# Designing a Minibinder Against Holo-[acyl-carrier-protein] Synthase

Target, holo-[acyl-carrier-protein] synthase: MAQILGIGTDIVECLRIAQMIERHGELFITRVYTPHEIQYCQSRKAATQHFAGRWAAKEAVLKALGTGWRKGISWRDIEIRNAPGGRPSVALRGGARDVVEQLGITEMHISISHCRSHATAYALAEGPDKGSDDEEDDDELDEL

Starting minibinder: VIDDFESLEEIREAFSPGNKSGEAAREFFDQAVWLYLGRFGKNGEGDEEVDRLLDELEKIMKQ

Backbone model:
């Protein structure tokens, strides 16, 4: 049975995201979102809601890691993707991947929801199976 | 790397004239974004001051 190593959640007002985009434009967008995320969000009707959802997801992931932003993690290290069929997933790179490896996280699950006024997300950090947590057990005795 | 700041004054003090490289400004910008959207945005406190800080950092980052 896989262990749960962390859980995080966040909620953000879409208006706050809209204000950042209006005031700081491409600088805000390119510091926070990857090119793939930008292309996806800008292709959608109500693009601001999708940007807000990805912000909330990035924050939820950081909360699940227990580190917050301050551990040398860039916002772009946490990339939200959509599988065929629309289910969101997350790719972790750079400093975020380093933390994942340090904590023994084997998979990060996310869920995103938004309406006109707010976006929210959840993140669940999964670790290895609890019933077999001694994988350092070498099998040379079995292979001789 | 910028540690977690609890107030705008801490960010402004850390962003001293001796630290005004473009790379440092980018790190402070990311922290200020977090404060705006995550810490202060839910209560409205410090919004205008964080927004001014973002404007200042943006000018430095464009150089």
């Amino acid at each position: 049975m896989a262990q749960i190593l962390g859980i995080g959640t966040d909620i953000v007002e879409c208006l706050r995201i809209a204000q950042m985009i209006e005031r700081h434009g491409e600088l805000f967008i390119t510091r926070v979102y990857t090119p793939h995320e930008i292309q996806y969000c800008q292709s959608r009707k109500a693009a601001t809601q999708h940007f807000a959802g990805r912000w909330a997801a990035k924050e939820a992931v950081l909360k699940a890691l227990g580190t917050g932003w301050r551990k040398g993690i860039s916002w772009r290290d946490i990339e939200i993707r959509n599988a065929p069929g629309g289910r969101p997933s997350v790719a972790l790179r750079g400093g975020a991947r380093d933390v994942v490896e340090q904590l023994g996280i084997t998979e990060m699950h996310i869920s995103i929801s938004h309406c006109r006024s707010h976006a929210t997300a959840y993140a669940l950090a999964e670790g290895p199976d609890k019933g077999s947590d001694d994988e350092e057990d070498d099998d040379e005795l079995d292979e001789l | 790397v910028i540690d977690d700041f609890e107030s705008l004054e801490e960010i402004r003090e850390a962003f001293s004239p001796g630290n005004k490289s473009g790379e440092a400004a980018r790190e402070f910008f990311d922290q200020a974004v977090w404060l705006y959207l995550g810490r202060f945005g839910k209560n409205g406190e410090g919004d205008e001051e964080v927004d001014r800080l973002l404007d200042e950092l943006e000018k430095i980052m464009k150089q």

Both the structures and the binding outcomes below are computed from modelled complexes of target and binder; none is a laboratory measurement.

## Trial 1: Phe29Val, Tyr36Ser and Gly41Tyr

**Problem:** The starting design is the first parent sequence. Two edits shrink aromatic residues on the binder's helix 2, and a third puts an aromatic residue in the loop after it. Do they help?

**Solution:** The triple variant is predicted to bind far worse. In the parent sequence, Phe29 lies against the target's Leu27, Phe28 and Arg31. Tyr36 covers the target's Arg16 and Met20, hydrogen-bonds to Gln19, and makes a backbone hydrogen bond to Arg16. Gly41 has no steady contact. The model finds no reliable placement for the variant, so its new contacts can't be read. Losing two aromatic rings probably hurts, but the three edits can't be separated.

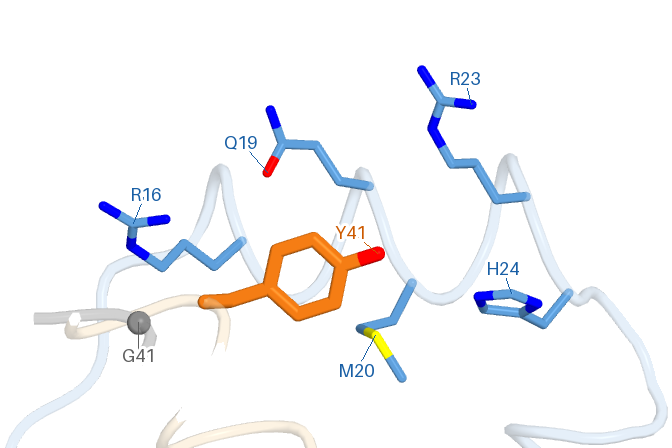
Close-up of Gly41Tyr, with the old side chain gray, the new one orange, and the target's Arg16, Gln19, Met20, Arg23 and His24 blue. Throughout, dashed lines are the polar contacts of just the one model drawn; the discussion ignores those that don't recur across predictions.

## Trial 2: Leu37Ala and Gly38Glu

**Problem:** Near the end of helix 2, one edit trims a greasy side chain and its neighbor gains an acid. Does the parent sequence tolerate this?

**Solution:** It ranks far lower, by the model. Leu37 sits among the target's Arg16, Ile17, Met20, Phe28 and Trp55, while Gly38 only grazes Glu59. No trustworthy pose emerges for the pair. Alanine offers less greasy surface, and the new acid may repel Glu59; either could contribute.

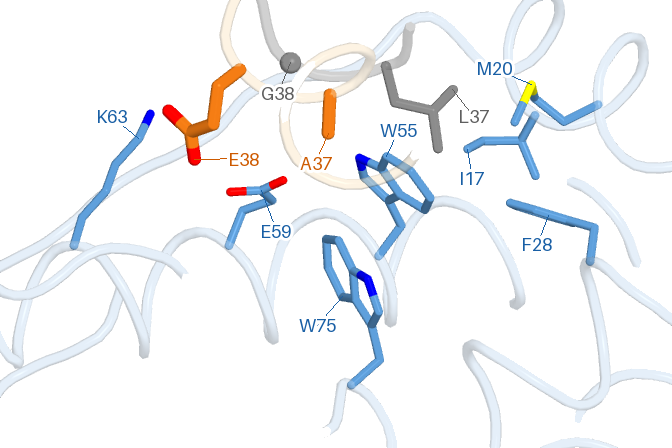
Close-up of Leu37Ala and Gly38Glu with the target's Met20, Phe28, Trp55 and Glu59.

## Trial 3: Ile2Tyr

**Problem:** Residue 2 lies in the loop at the start of the binder. Does an aromatic side chain there find something to hold?

**Solution:** The prediction is essentially unchanged, so the parent sequence stays. Neither Ile2 nor Tyr2 keeps a steady contact with the target, which fits the flat result.

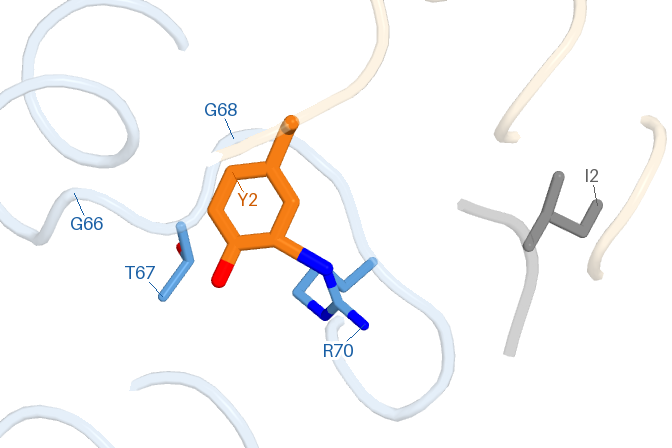
Close-up of Ile2Tyr, the old binder laid onto the new pose, with the target's Gly66, Thr67, Gly68 and Arg70.

## Trial 4: Asp47Glu and Asp55Asn

**Problem:** Both edits are on helix 3. One lengthens an acid and keeps its charge; the other keeps the size and removes the charge. Are these gentle changes?

**Solution:** No: together they are computed to be highly unfavorable. Asp47 forms a salt bridge with the target's Arg16, and Asp55 forms one with Arg23. The variant has no dependable pose. Asparagine can't supply the negative charge that pairs with Arg23, a likely part of the loss, though the share due to Asp47Glu is unknown.

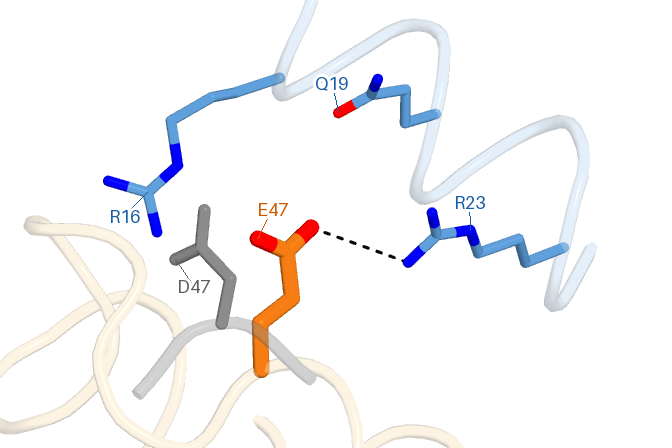
Close-up of Asp47Glu with the target's Arg16, Gln19 and Arg23.

## Trial 5: Phe29Glu

**Problem:** Here Phe29, on helix 2, becomes an acid, with nothing else altered. Could a charge serve in its place?

**Solution:** This single edit is predicted to impair binding severely. Phe29 rests on the target's Leu27, Phe28 and Arg31, and the model can't settle the glutamate version. Although a negative charge might suit Arg31, it is a poor match for Leu27 and Phe28, which probably favor a greasy partner.

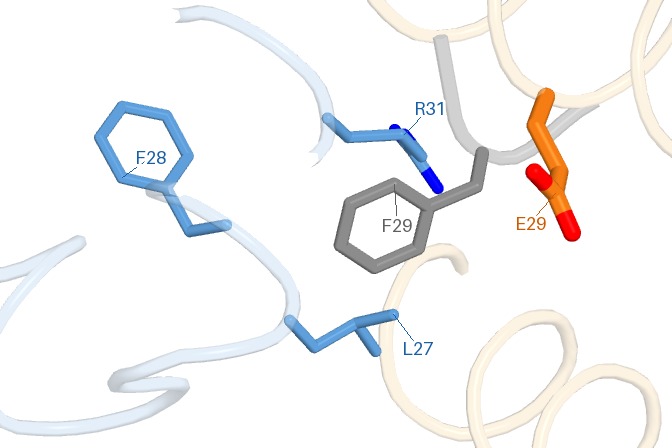
Close-up of Phe29Glu with the target's Leu27, Phe28 and Arg31.

## Trial 6: Asp4Arg and Glu58Arg

**Problem:** Two acids become bases, one in the opening loop and one on helix 3. What does reversing the charge do?

**Solution:** The pair is much less likely to bind, by the model. Asp4 has no steady contact in the parent sequence, whereas Glu58 hydrogen-bonds to the target's His24 and covers Leu27. No firm pose is available for comparison. Losing the acid beside His24 is a plausible cause, but this trial doesn't isolate it.

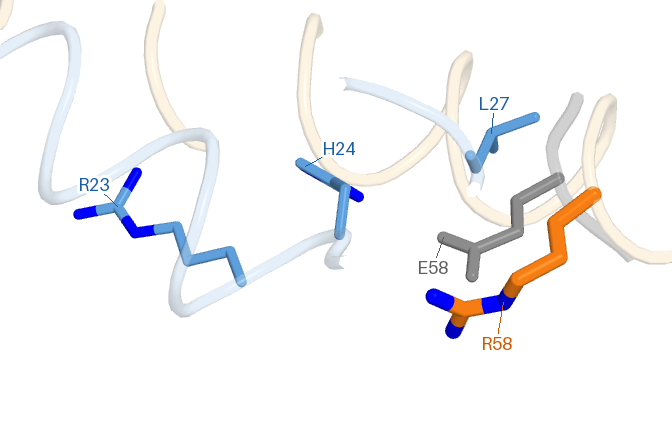
Close-up of Glu58Arg with the target's Arg23, His24 and Leu27.

## Trial 7: Asp4His

**Problem:** Asp4, in the opening loop, is now edited alone, to histidine. Does the position matter?

**Solution:** The variant ranks about level with the parent sequence, which is kept. Aspartate and histidine alike lack a steady contact with the target, so little change is expected.

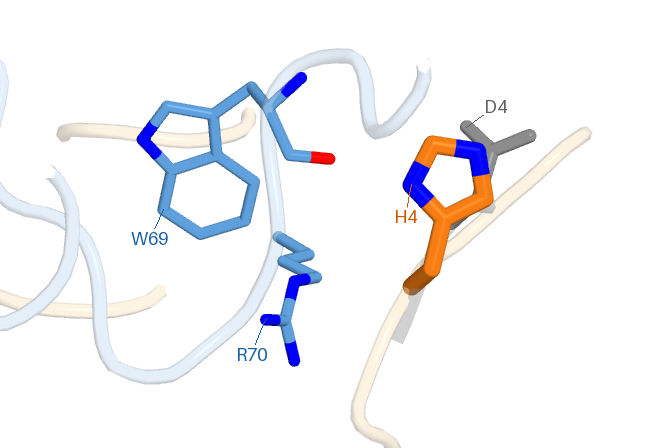
Close-up of Asp4His with the target's Trp69 and Arg70.

## Trial 8: Asp30Ala and Tyr36Ala

**Problem:** Two helix 2 side chains are cut back to alanine. How much do they contribute?

**Solution:** Without them, the design is predicted to bind far worse. Asp30 forms a salt bridge with the target's Arg31, lies against Trp69 and Trp75, and makes a backbone hydrogen bond to Trp75. Tyr36 has the Arg16, Gln19 and Met20 contacts described in the first trial. The variant's pose is too uncertain to interpret. Alanine has neither the acid's charge nor the tyrosine's ring and hydroxyl, so both losses may count.

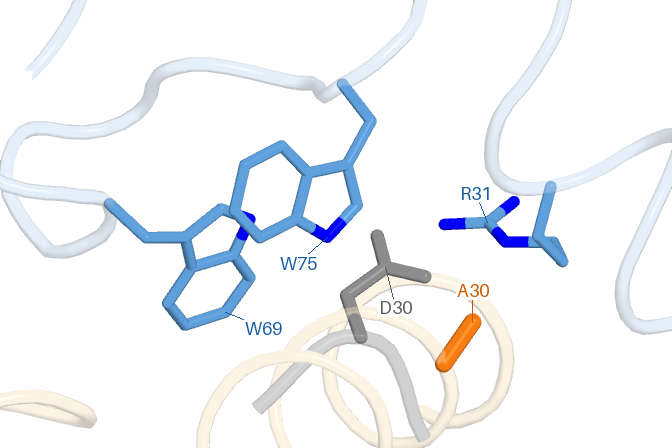
Close-up of Asp30Ala, the variant laid onto the earlier design's pose, with the target's Arg31, Trp69 and Trp75.

## Trial 9: Val33Thr

**Problem:** Threonine is close to valine in size but carries a hydroxyl. Is that swap harmless on helix 2?

**Solution:** It is computed to be strongly unfavorable, and this edit acts alone. Val33 nestles against the target's Met20, Phe28 and Trp55; the threonine version has no settled pose. The likeliest reason is polarity: a hydroxyl is less at home among greasy neighbors.

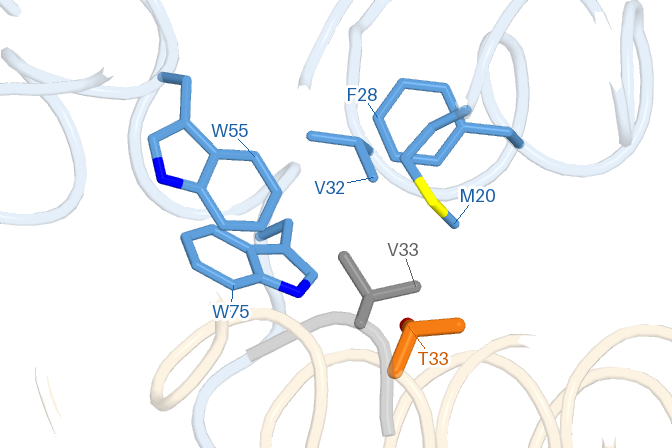
Close-up of Val33Thr with the target's Met20, Phe28, Val32, Trp55 and Trp75.

## Trial 10: Val33Ala, Trp34Phe and Tyr36Met

**Problem:** Three helix 2 residues change, all to greasy side chains. Is greasiness enough?

**Solution:** Apparently not, as the trio ranks far lower. Val33 and Tyr36 have the contacts already described, and Trp34 hydrogen-bonds to the target's Glu59 while lying against Trp75. The model commits to no pose. Phenylalanine can't make the Glu59 hydrogen bond, nor can methionine replace tyrosine's hydroxyl, but the trial can't say which edit matters most.

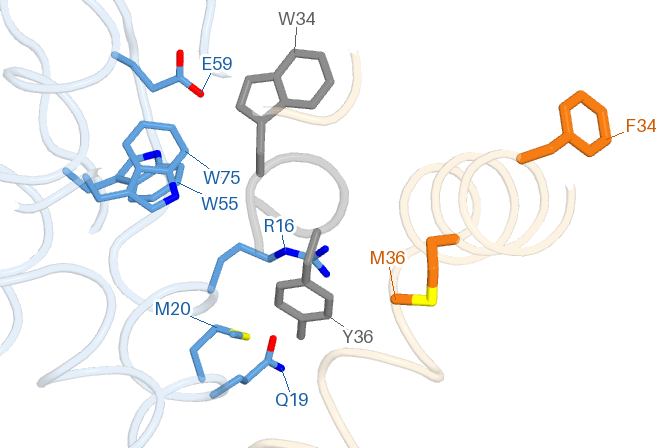
Close-up of Tyr36Met and Trp34Phe, the variant laid onto the earlier design's pose, with the target's Arg16, Gln19, Met20, Glu59 and Trp75.

## Trial 11: Ile2Phe and Phe29Leu

**Problem:** The opening loop gains an aromatic ring while helix 2 loses one. Does leucine, still greasy, stand in for Phe29?

**Solution:** The double variant is predicted to bind much worse. Ile2 has no steady contact to lose; Phe29 has its place on Leu27, Phe28 and Arg31 of the target. New contacts can't be read with confidence. Leucine lacks the flat aromatic ring, which may be what this patch prefers.

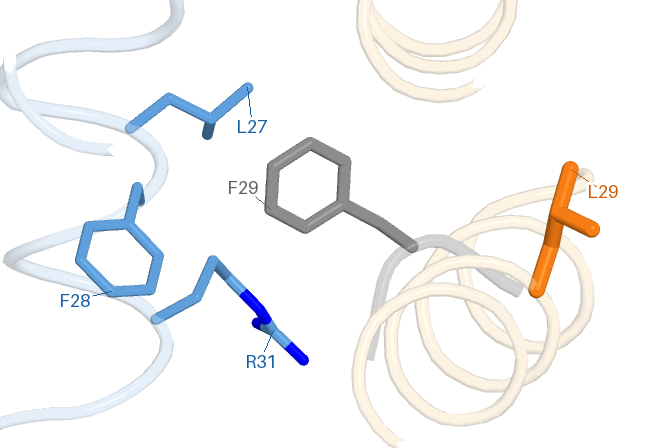
Close-up of Phe29Leu, the variant laid onto the earlier design's pose, with the target's Leu27, Phe28 and Arg31.

## Trial 12: Tyr36Asn and Leu37Tyr

**Problem:** On helix 2, a tyrosine is lost at one position and gained at the next. Can the ring move over?

**Solution:** The model says no, by a large margin. Tyr36 serves Arg16, Gln19 and Met20 on the target, while Leu37 fills a spot among Arg16, Ile17, Met20, Phe28 and Trp55. The variant isn't confidently placed. Tyrosine is bulkier and more polar than leucine, so it may not fit there, and asparagine has no ring.

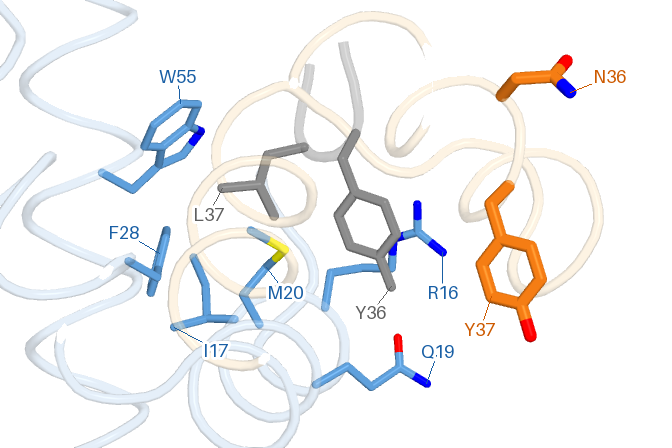
Close-up of Leu37Tyr and Tyr36Asn, the variant laid onto the earlier design's pose, with the target's Arg16, Ile17, Gln19, Met20, Phe28 and Trp55.

## Trial 13: Arg26Glu, Phe29Met and Asp30His

**Problem:** Arg26 sits on helix 2 close to the target's Arg31, like charge to like. Does an acid there help when two neighbors change as well?

**Solution:** The combination is far less likely to bind, by the model. Any gain from easing the Arg26 clash doesn't rescue it. Phe29 loses its ring and Asp30 the acid that pairs with Arg31, either of which could be costly. With no reliable pose, the effect of Arg26Glu itself stays unknown.

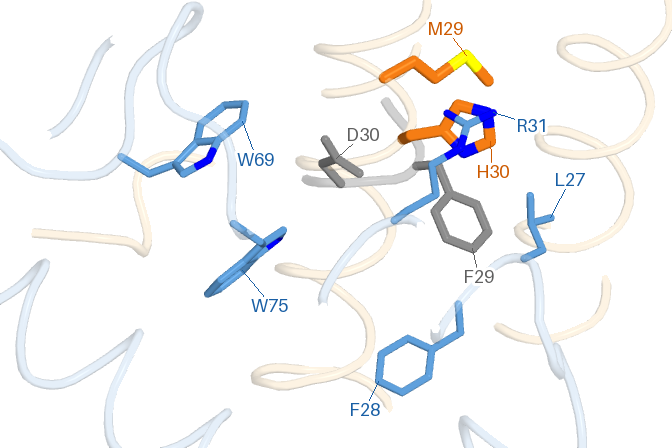
Close-up of Asp30His and Phe29Met with the target's Leu27, Phe28, Arg31, Trp69 and Trp75.

## Trial 14: Trp34Gly

**Problem:** The parent sequence is still the starting design. Now the large Trp34 on helix 2 is cut to glycine, which has no side chain. What happens?

**Solution:** The edit is predicted to improve binding, and the variant becomes the new parent sequence. The Glu59 hydrogen bond and the packing on Trp75 go, leaving only slight contact with the target's Trp55 and Trp75. Elsewhere, the binder's Arg39 gains a backbone hydrogen bond to Arg16. That one gain doesn't obviously outweigh the losses, so the contacts only partly explain the result.

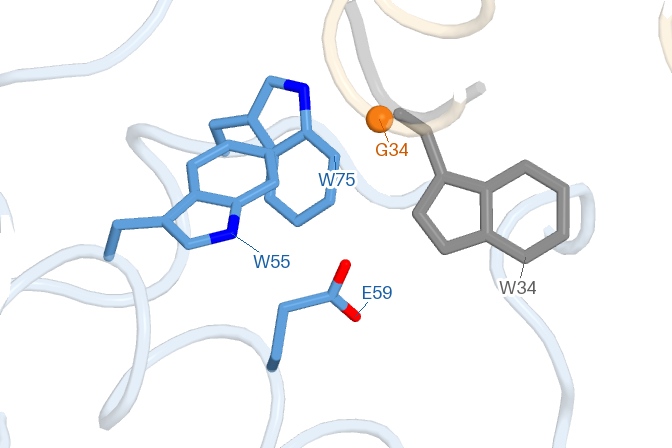
Close-up of Trp34Gly with the target's Trp55, Glu59 and Trp75.

## Trial 15: Asp3Pro and Asp51Leu

**Problem:** Starting from the Trp34Gly parent sequence, one edit stiffens the opening loop and the other swaps a helix 3 acid for a greasy residue. Is the acid missed?

**Solution:** This pair ranks higher and is carried forward. Residue 3 has no steady contact before or after. Asp51 gives up its salt bridge with the target's Arg23, though Leu51 still lies against that residue, and Arg39's backbone hydrogen bond to Arg16 disappears. The contacts don't account for the gain, and credit can't be divided between the edits.

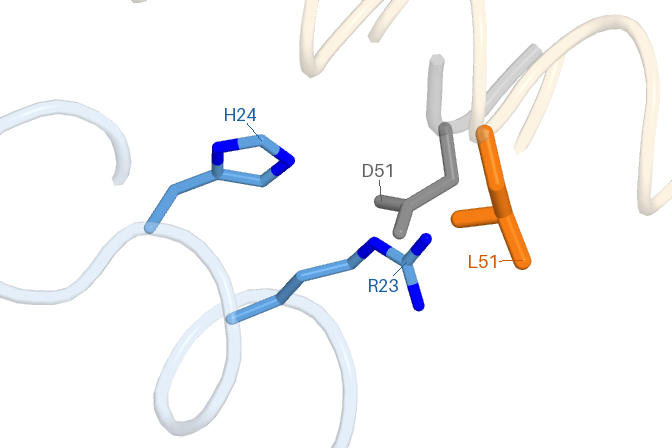
Close-up of Asp51Leu with the target's Arg23 and His24.

## Trial 16: Val1Ser, Asp4His and Arg26Gly

**Problem:** Two opening-loop edits join one on helix 2, where Arg26 gives way to glycine. Does the new parent sequence gain?

**Solution:** Yes, the trio is computed to be favorable and is kept. Val1 trades its packing on the target's Gly68 for a faint touch on Lys71, and residue 4 remains without steady contact. Gly26 removes a positive charge near Arg31 and makes a backbone hydrogen bond to it. Beyond the edits, Arg39 regains its backbone hydrogen bond to Arg16, Phe40 covers Val12, and Gly41 makes a backbone hydrogen bond to Glu13. Relief of like-charge repulsion is a reasonable guess, but no edit is isolated.

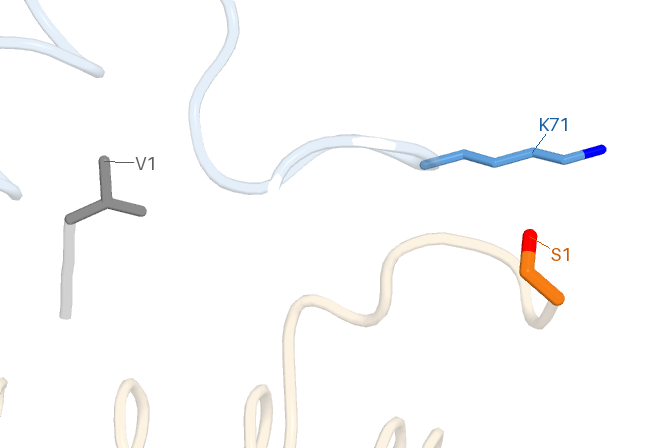
Close-up of Val1Ser, the old binder laid onto the new pose, with the target's Lys71.

## The Final Design

The last variant is the overall best, predicted to bind far better than the starting design. It carries Val1Ser, Asp3Pro, Asp4His, Arg26Gly, Trp34Gly and Asp51Leu.

Final sequence: SIPHFESLEEIREAFSPGNKSGEAAGEFFDQAVGLYLGRFGKNGEGDEEVLRLLDELEKIMKQ

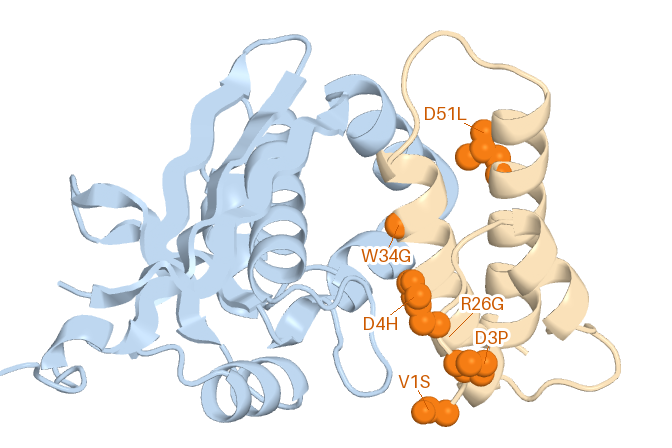
The whole final complex, with the target pale blue, the binder pale orange, and the side chains that differ from the start shown as orange spheres.

## What This Target Wants From a Binder

The predictions favor a greasy core on helix 2. Position 29 should stay phenylalanine: glutamate fails alone, and valine, leucine and methionine fail in company. Position 33 wants valine, since even threonine alone is costly. Leucine at 37 and tyrosine at 36 also look worth keeping, though every edit there comes with others.

Around that core, the target's arginines favor acids: Asp30 for Arg31, Asp47 for Arg16 and Asp55 for Arg23. Glu58 suits His24. These assignments are tentative, because the acids are only tested in combinations. Nor is every acid needed, as Asp51Leu belongs to a favorable pair.

Bulk at position 34 is best avoided, given the gain from glycine alone. Glycine at 26 is promising and spares Arg31 a like charge, but it is unproven by itself. Gly41 is best left small, with the same caution. The opening loop is forgiving: Ile2Tyr and Asp4His alone change little, so effort is better spent on the helices.